Side-chain changes in a minibinder against a GrpB family protein

The target was a GrpB family protein from Actinomycetes.

Target sequence: MRTNHVVVTDYDPRWVEDFEQIAAEIRAVADDLIIGIEHVGSTAVPGLAAKPIIDLDVIISDYTVFSPLVQALHALGYRHEGNLGIEAREAFTYDNKPHLRTHHLYVCPQDSPELARHLRFRDFLRNHPDATKEYGEIKKTAAQLYPHNVEAYLEHKGVFIEEIYRQISALDQQNRT

Starting binder sequence: MSLSRARRRRRRRRRLREARRMLRLAREAKRQGISKEAIEKLEEKLSPEERQMFKAFLRALESDDGNVKALMDKFAKQ

Backbone model:
Amino acid sequence: MRTNHVVVTDYDPRWVEDFEQIAAEIRAVADDLIIGIEHVGSTAVPGLAAKPIIDLDVIISDYTVFSPLVQALHALGYRHEGNLGIEAREAFTYDNKPHLRTHHLYVCPQDSPELARHLRFRDFLRNHPDATKEYGEIKKTAAQLYPHNVEAYLEHKGVFIEEIYRQISALDQQNRT
Amino acid sequence: MSLSRARRRRRRRRRLREARRMLRLAREAKRQGISKEAIEKLEEKLSPEERQMFKAFLRALESDDGNVKALMDKFAKQ
Repeated sequence: MRTNHVVVTDYDPRWVEDFEQIAAEIRAVADDLIIGIEHVGSTAVPGLAAKPIIDLDVIISDYTVFSPLVQALHALGYRHEGNLGIEAREAFTYDNKPHLRTHHLYVCPQDSPELARHLRFRDFLRNHPDATKEYGEIKKTAAQLYPHNVEAYLEHKGVFIEEIYRQISALDQQNRT
Repeated sequence: MSLSRARRRRRRRRRLREARRMLRLAREAKRQGISKEAIEKLEEKLSPEERQMFKAFLRALESDDGNVKALMDKFAKQ
């Protein structure tokens, strides 16, 4: 049962294999409908401690292929939940897939601002080991302080997440000058 | 200040109250560890807008990199 217990582990290189296993199943039914599948979120960053949940963004050229993609994913047991108030990011859920790591599946068109945010967050951390190490220590500290309070865990590290996005924004403005 | 700006301010406050209520519901569901089936039954009792917010907050609480505050602000602007 997934309860209020917070589990944060050191980076596990098997998370890449977990992502590839999920992505391979999706490609088997949808390869000709999609541009690609990106591993995003904390498990996509080598050396970053994280909750062991795989985040995937399936990329499409635009919404013209979305209906057939929904049908292909439905054959694998995924259900479309809508964009949940976030434009250009479609959420999918599933009931039970015990052969796969727990994961969150999204579909984004290639020009999605949310896809761009996911990729820039991942790529920033991949290229800034000091920030990655600091974020990982913050998560471990928060999990120790709040092992049964997911809200407090998320709030504790949320300050750092906002700082990462501020640094990304500052780099973008520097690169334009 | 126009009446249009005052109406936008009132709509934002109302939407923020609605979003806070859905966040509280999502927090309680996570804290109690209710089953996916029980969550789905709860969702059936919500309006479409409430259900959207509730599902979004559940995902943010499960995500390791979720930002509940940013999500709250986004819903308040809708």

All structures and binding effects reported here were computed, and none was measured.

1. The A56G variant was predicted to bind the target far better than the starting design. In helix 3, alanine and glycine alike only grazed target L84, but binder Q52 gained hydrogen bonds to the backbone of target E81 and L84. Removing the methyl group may have let the helix settle against this stretch. The variant became the template, the best design so far and the basis for comparison.

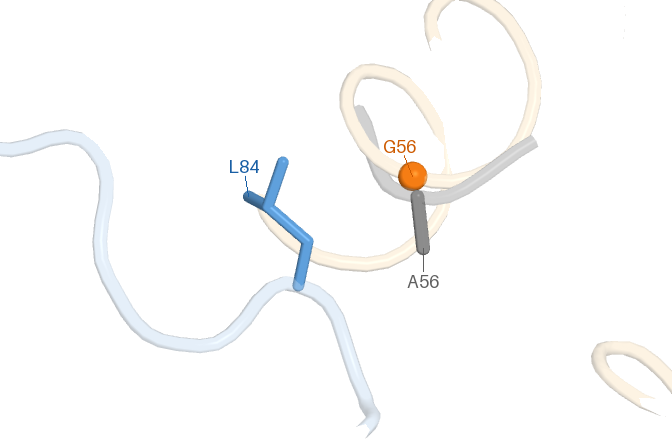
A56G beside target L84, with the old side chain in gray, the new in orange and the target in blue. Here and below, any dashes link polar atoms that lie close in one sampled model; the text goes by what most predictions agree on, which may be fewer bonds.

2. Predicted binding under E62D was impaired. In helix 3, E62 had hydrogen-bonded through its backbone to target K51, whereas the shorter aspartate lay against target I53 and H104. Neighboring binder L61 took up the K51 bond and left target E151, suggesting an unhelpful shift of the helix end.

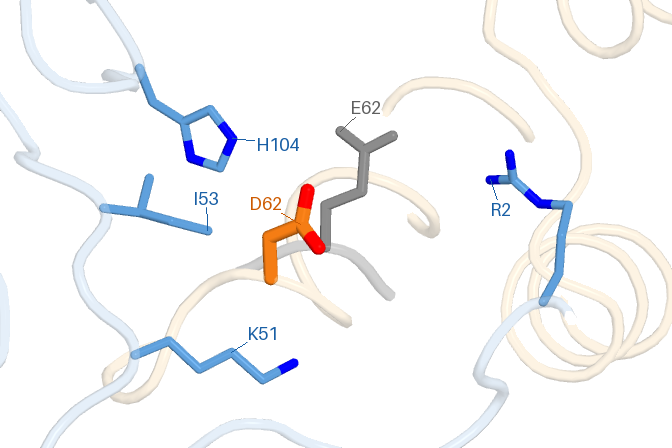
E62D with target R2, K51, I53 and H104.

3. Modelling R31V, G33P and E62I together suggested far poorer binding. Binder R31 and G33 had brushed target N4 and T3, respectively, while E62 had bonded to target K51. The variant could not be placed reliably on the target, so no contacts explained the loss and no single change could be blamed.

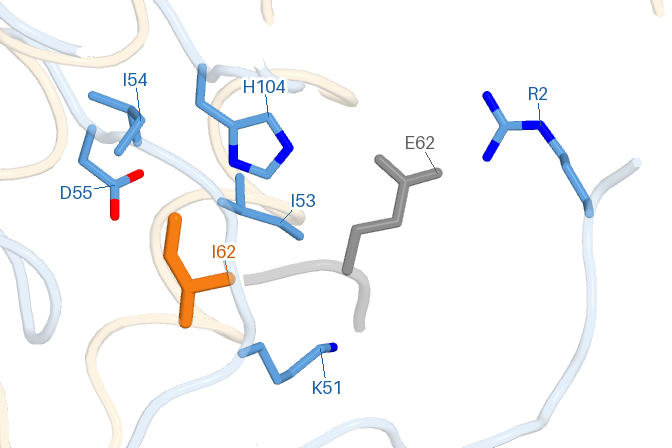
E62I, laid onto the earlier design's pose, near target R2, K51, I53 and H104.

4. For S63A, the computed verdict on binding was unfavorable. This loop serine had lightly touched target K51, H104 and L154; alanine made no lasting contact, and packing by binder Q52, R59 and L61 diminished. A polar side chain may better suit this spot.

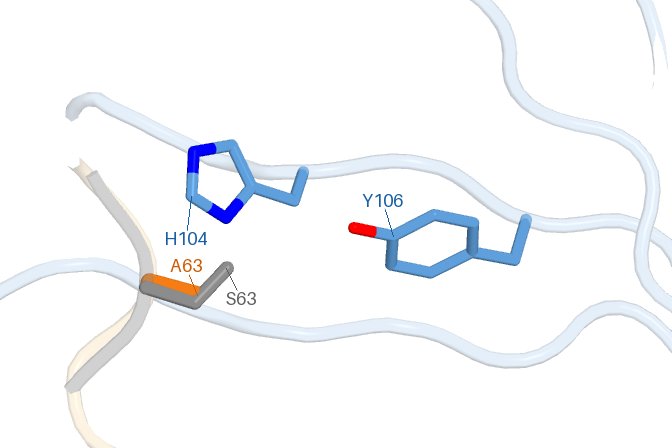
S63A with target H104 and Y106.

5. If tested, K55R was expected to come out level with the template. In helix 3, arginine replaced the lysine's salt bridge to target E81 with a hydrogen bond to that residue's backbone and still rested on target L84. The salt bridge thus seemed replaceable, although the template kept lysine.

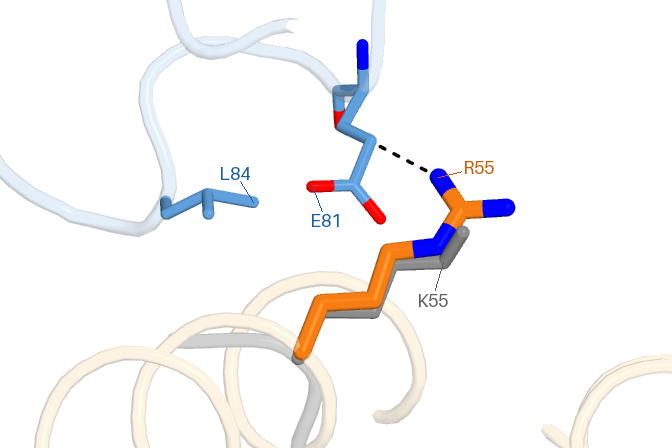
K55R with target E81 and L84.

6. Modelled binding after F75L was on par with that of the template. The phenylalanine in helix 4 had covered target L84 and G85, while the smaller leucine reached only G85. New contacts, including a salt bridge from binder K74 to target E114, may have compensated. The change was not retained.

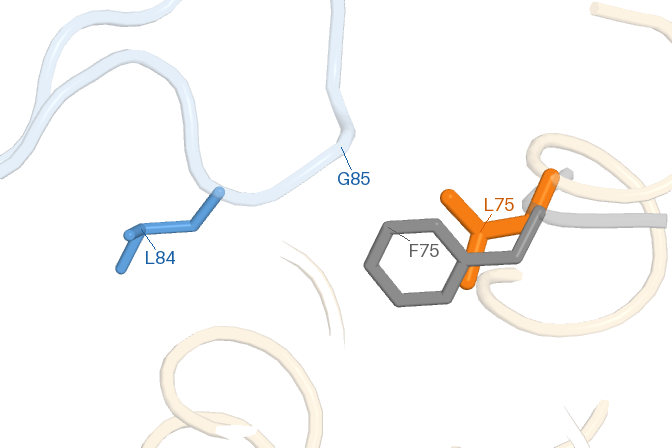
F75L with target L84 and G85.

7. The G33S variant was predicted to bind about as well as the template. The loop glycine had skimmed target T3, and serine added only a glancing contact with target N4. Its hydroxyl apparently found no firm partner, and glycine stayed.

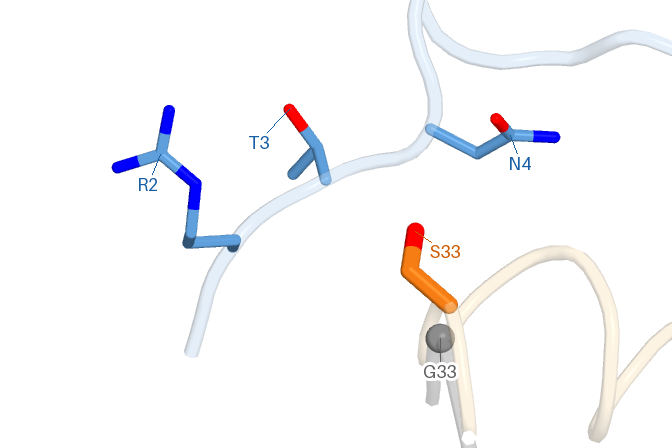
G33S with target R2, T3 and N4.

8. Computed binding under R59V was greatly impaired. From helix 3, arginine had formed a salt bridge with target E81, hydrogen-bonded to target Y106 and the F92 backbone, and lain against target H104 and Y106. Valine, short and nonpolar, scarcely reached target L84 and Y106 and replaced none of these bonds.

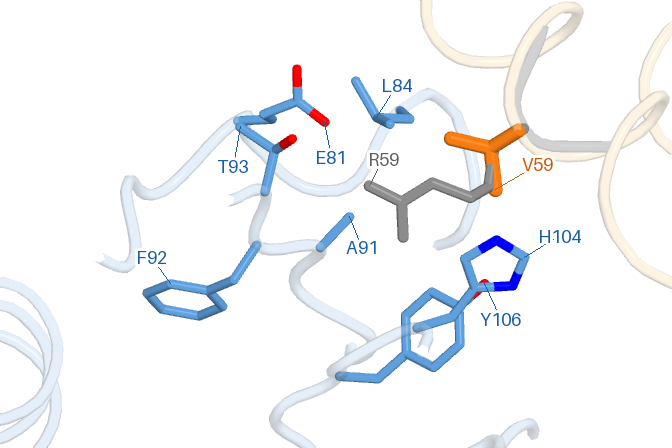
R59V with target E81, L84, F92, H104 and Y106.

9. Modelling K36Q suggested unchanged binding. The lysine in helix 2 had paired with target D95 and bonded to the target Y94 backbone, but also sat near the like charge of target R79. Glutamine hydrogen-bonded to target R2 instead. The gains and losses may have cancelled, and lysine was kept.

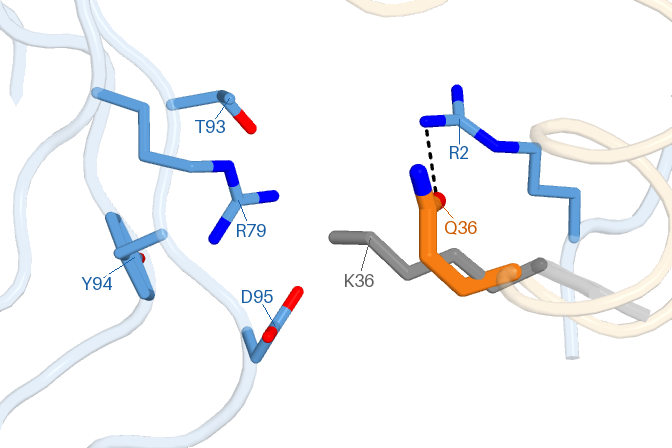
K36Q with target R2, R79, Y94 and D95.

10. For K30R, the predicted effect on binding was neutral. Both residues hydrogen-bonded from helix 1 to the backbone of target T3, although arginine also approached the positive charge of target K51. The longer side chain offered no evident advantage and was not carried forward.

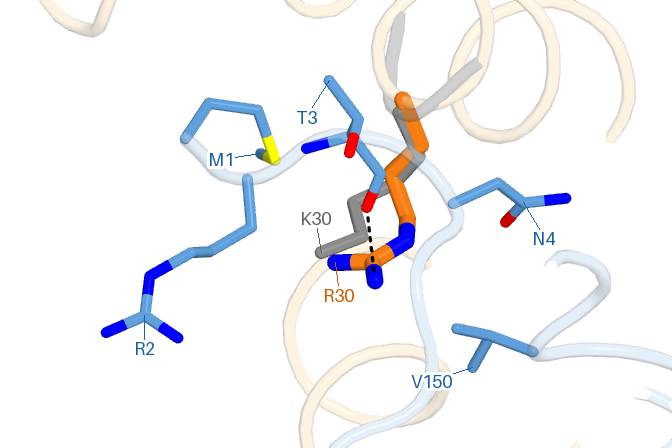
K30R with target T3, N4 and V150.

11. In a test, R59F was expected to fall far behind the template. The ring nestled against target L84, A91, H104 and Y106, but could not reproduce arginine's salt bridge or hydrogen bonds. As with valine, binder Q52 also lost its bonds to the target backbone. Bulk alone therefore appeared insufficient here.

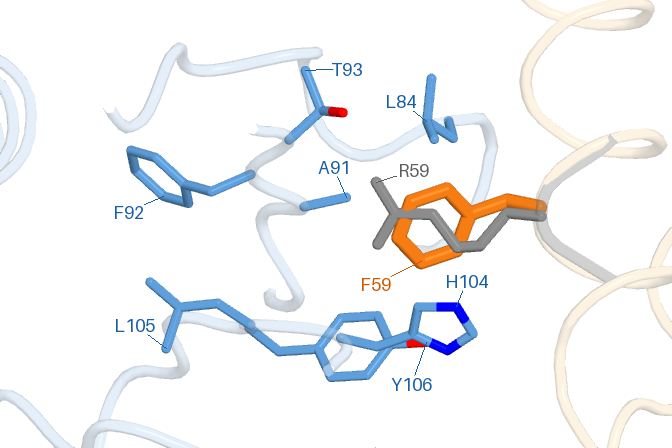
R59F with target L84, A91, H104 and Y106.

12. Predicted binding after K30N, I34L and L61F was better than that of the template. In helix 3, F61 kept leucine's packing against target V150 and E151 and added a hydrogen bond from its own backbone to target K51. Binder N30 gave up the bond to target T3, and loop position 34 had no stable target contact before or after. Elsewhere, binder E62 gained a hydrogen bond to target H104. The aromatic ring was a plausible contributor, but its effect was not isolated. All three changes entered the template.

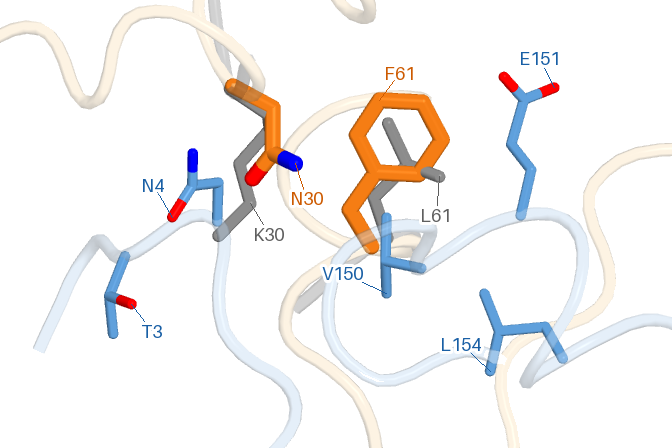
L61F and K30N with target T3, N4, V150, E151 and L154.

13. The variant combining K36E, I39F and K55I was predicted to bind worse than the new template. In helix 2, E36 lost lysine's hydrogen bond to target T93 and put a negative charge near target D95, while F39 leaned on target R2 more than isoleucine had. Binder I55 still met target L84 but could not pair with target E81. Repulsion and lost polar bonds may both have contributed.

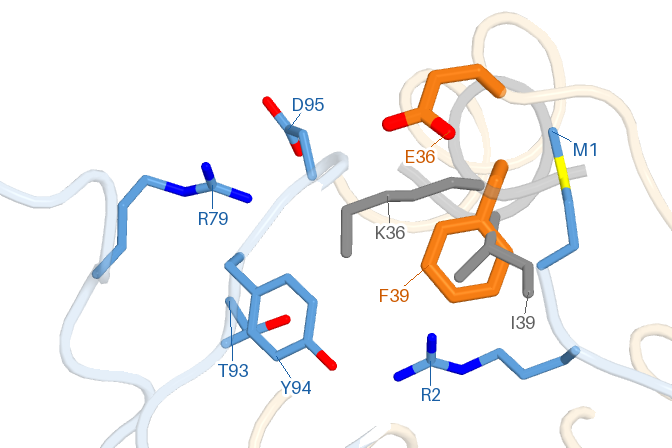
K36E and I39F with target R2, R79, T93 and D95.

14. Modelled binding under S63E was preserved. Where serine had made only light contact, glutamate formed a salt bridge with target R89 and a hydrogen bond with target Y106. Adjacent binder D64, however, lost its hold on target A50 and K51, which may have offset the gain. Serine remained in the template.

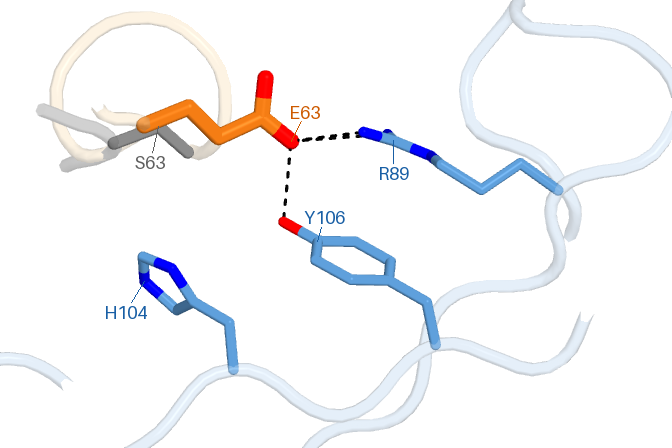
S63E with target R89, H104 and Y106.

15. Modelling L23I, R59K and K74N together suggested poorer binding. Binder K59 kept the salt bridge to target E81 but lacked arginine's hydrogen bonds to target F92 and Y106. Binder N74 traded packing against target I86 for a bond to the target G85 backbone, and position 23 in helix 1 stayed at the fringe of target E151. The result was consistent with a need for arginine's branched hydrogen-bonding group, without isolating it.

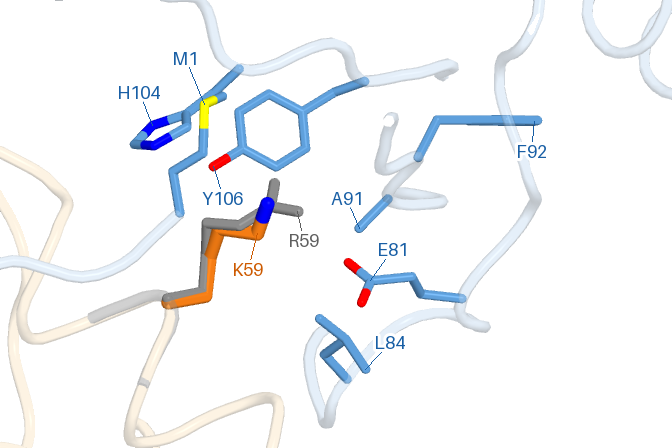
R59K with target E81, L84, F92, H104 and Y106.

16. For D64R, G66R and Q78R together, the computed verdict was strongly unfavorable. The binder's loop residue D64 had formed salt bridges with target K139 and K157, whereas binder G66 and Q78 had only grazed the target. No dependable bound arrangement emerged. Reversing the charge beside these lysines was a likely but unproven cause.

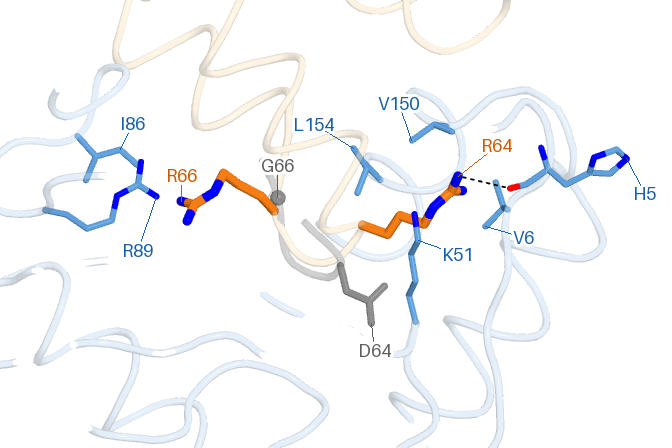
D64R and G66R with target K51, I86, R89, V150 and L154.

17. If tested, the combination of R31S, D64N and N67Y was expected to come out behind the template. Binder N64 stayed against target A50 and K51 but lost the salt bridges and a hydrogen bond to target Y153. Binder S31 lost the backbone bond to target N4, while Y67, in the loop, settled against target G158, I161 and E162, where asparagine had hardly reached. The added packing apparently did not make up for the polar losses.

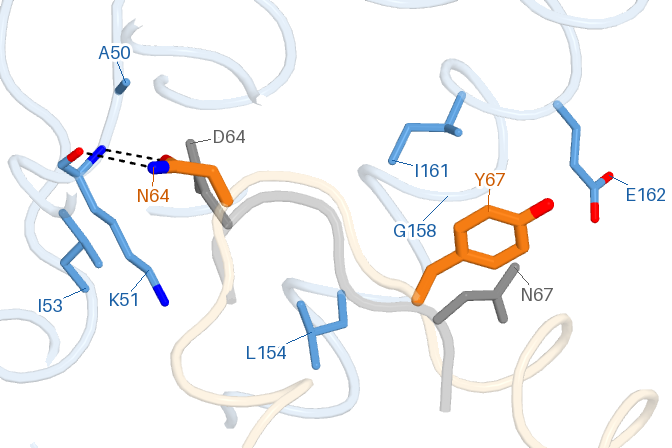
D64N and N67Y with target A50, K51, G158, I161 and E162.

The best design overall was variant 12, which carried K30N, I34L, A56G and L61F and was predicted to bind far better than the starting design.

Final binder sequence: MSLSRARRRRRRRRRLREARRMLRLAREANRQGLSKEAIEKLEEKLSPEERQMFKGFLRAFESDDGNVKALMDKFAKQ

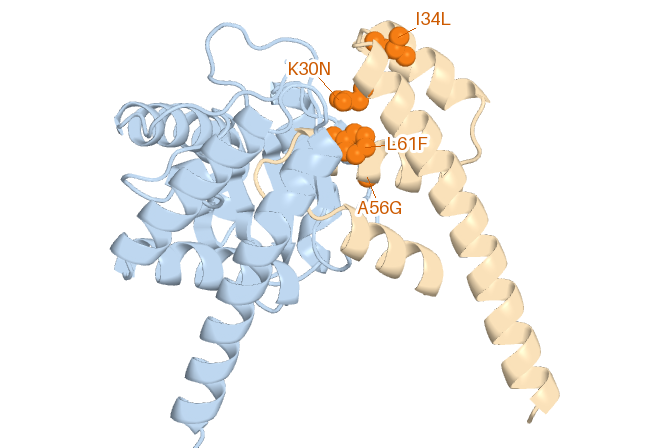
The final complex, with the target in pale blue, the binder in pale orange and side chains that differ from the start as orange spheres.

The predictions favored an interface carried by binder helix 3 and the following loop. Glycine at position 56 gave the clearest gain, with binder Q52 bonding to the target backbone around L84. Position 59 did best as arginine, which combined charge pairing with target E81, hydrogen bonding and packing. Aspartate at position 64, facing target K139 and K157, and phenylalanine at position 61, against target V150 and E151, were also favored, although both were judged only in combined changes. Position 62 preferred glutamate to aspartate, and position 63 a polar side chain to alanine.

Binder positions 30, 33, 36, 55 and 75 tolerated mild substitutions. The predictions argued against nonpolar residues at position 59 and, less directly, against removing or reversing the negative charge at position 64 or placing an acid at position 36 beside target D95.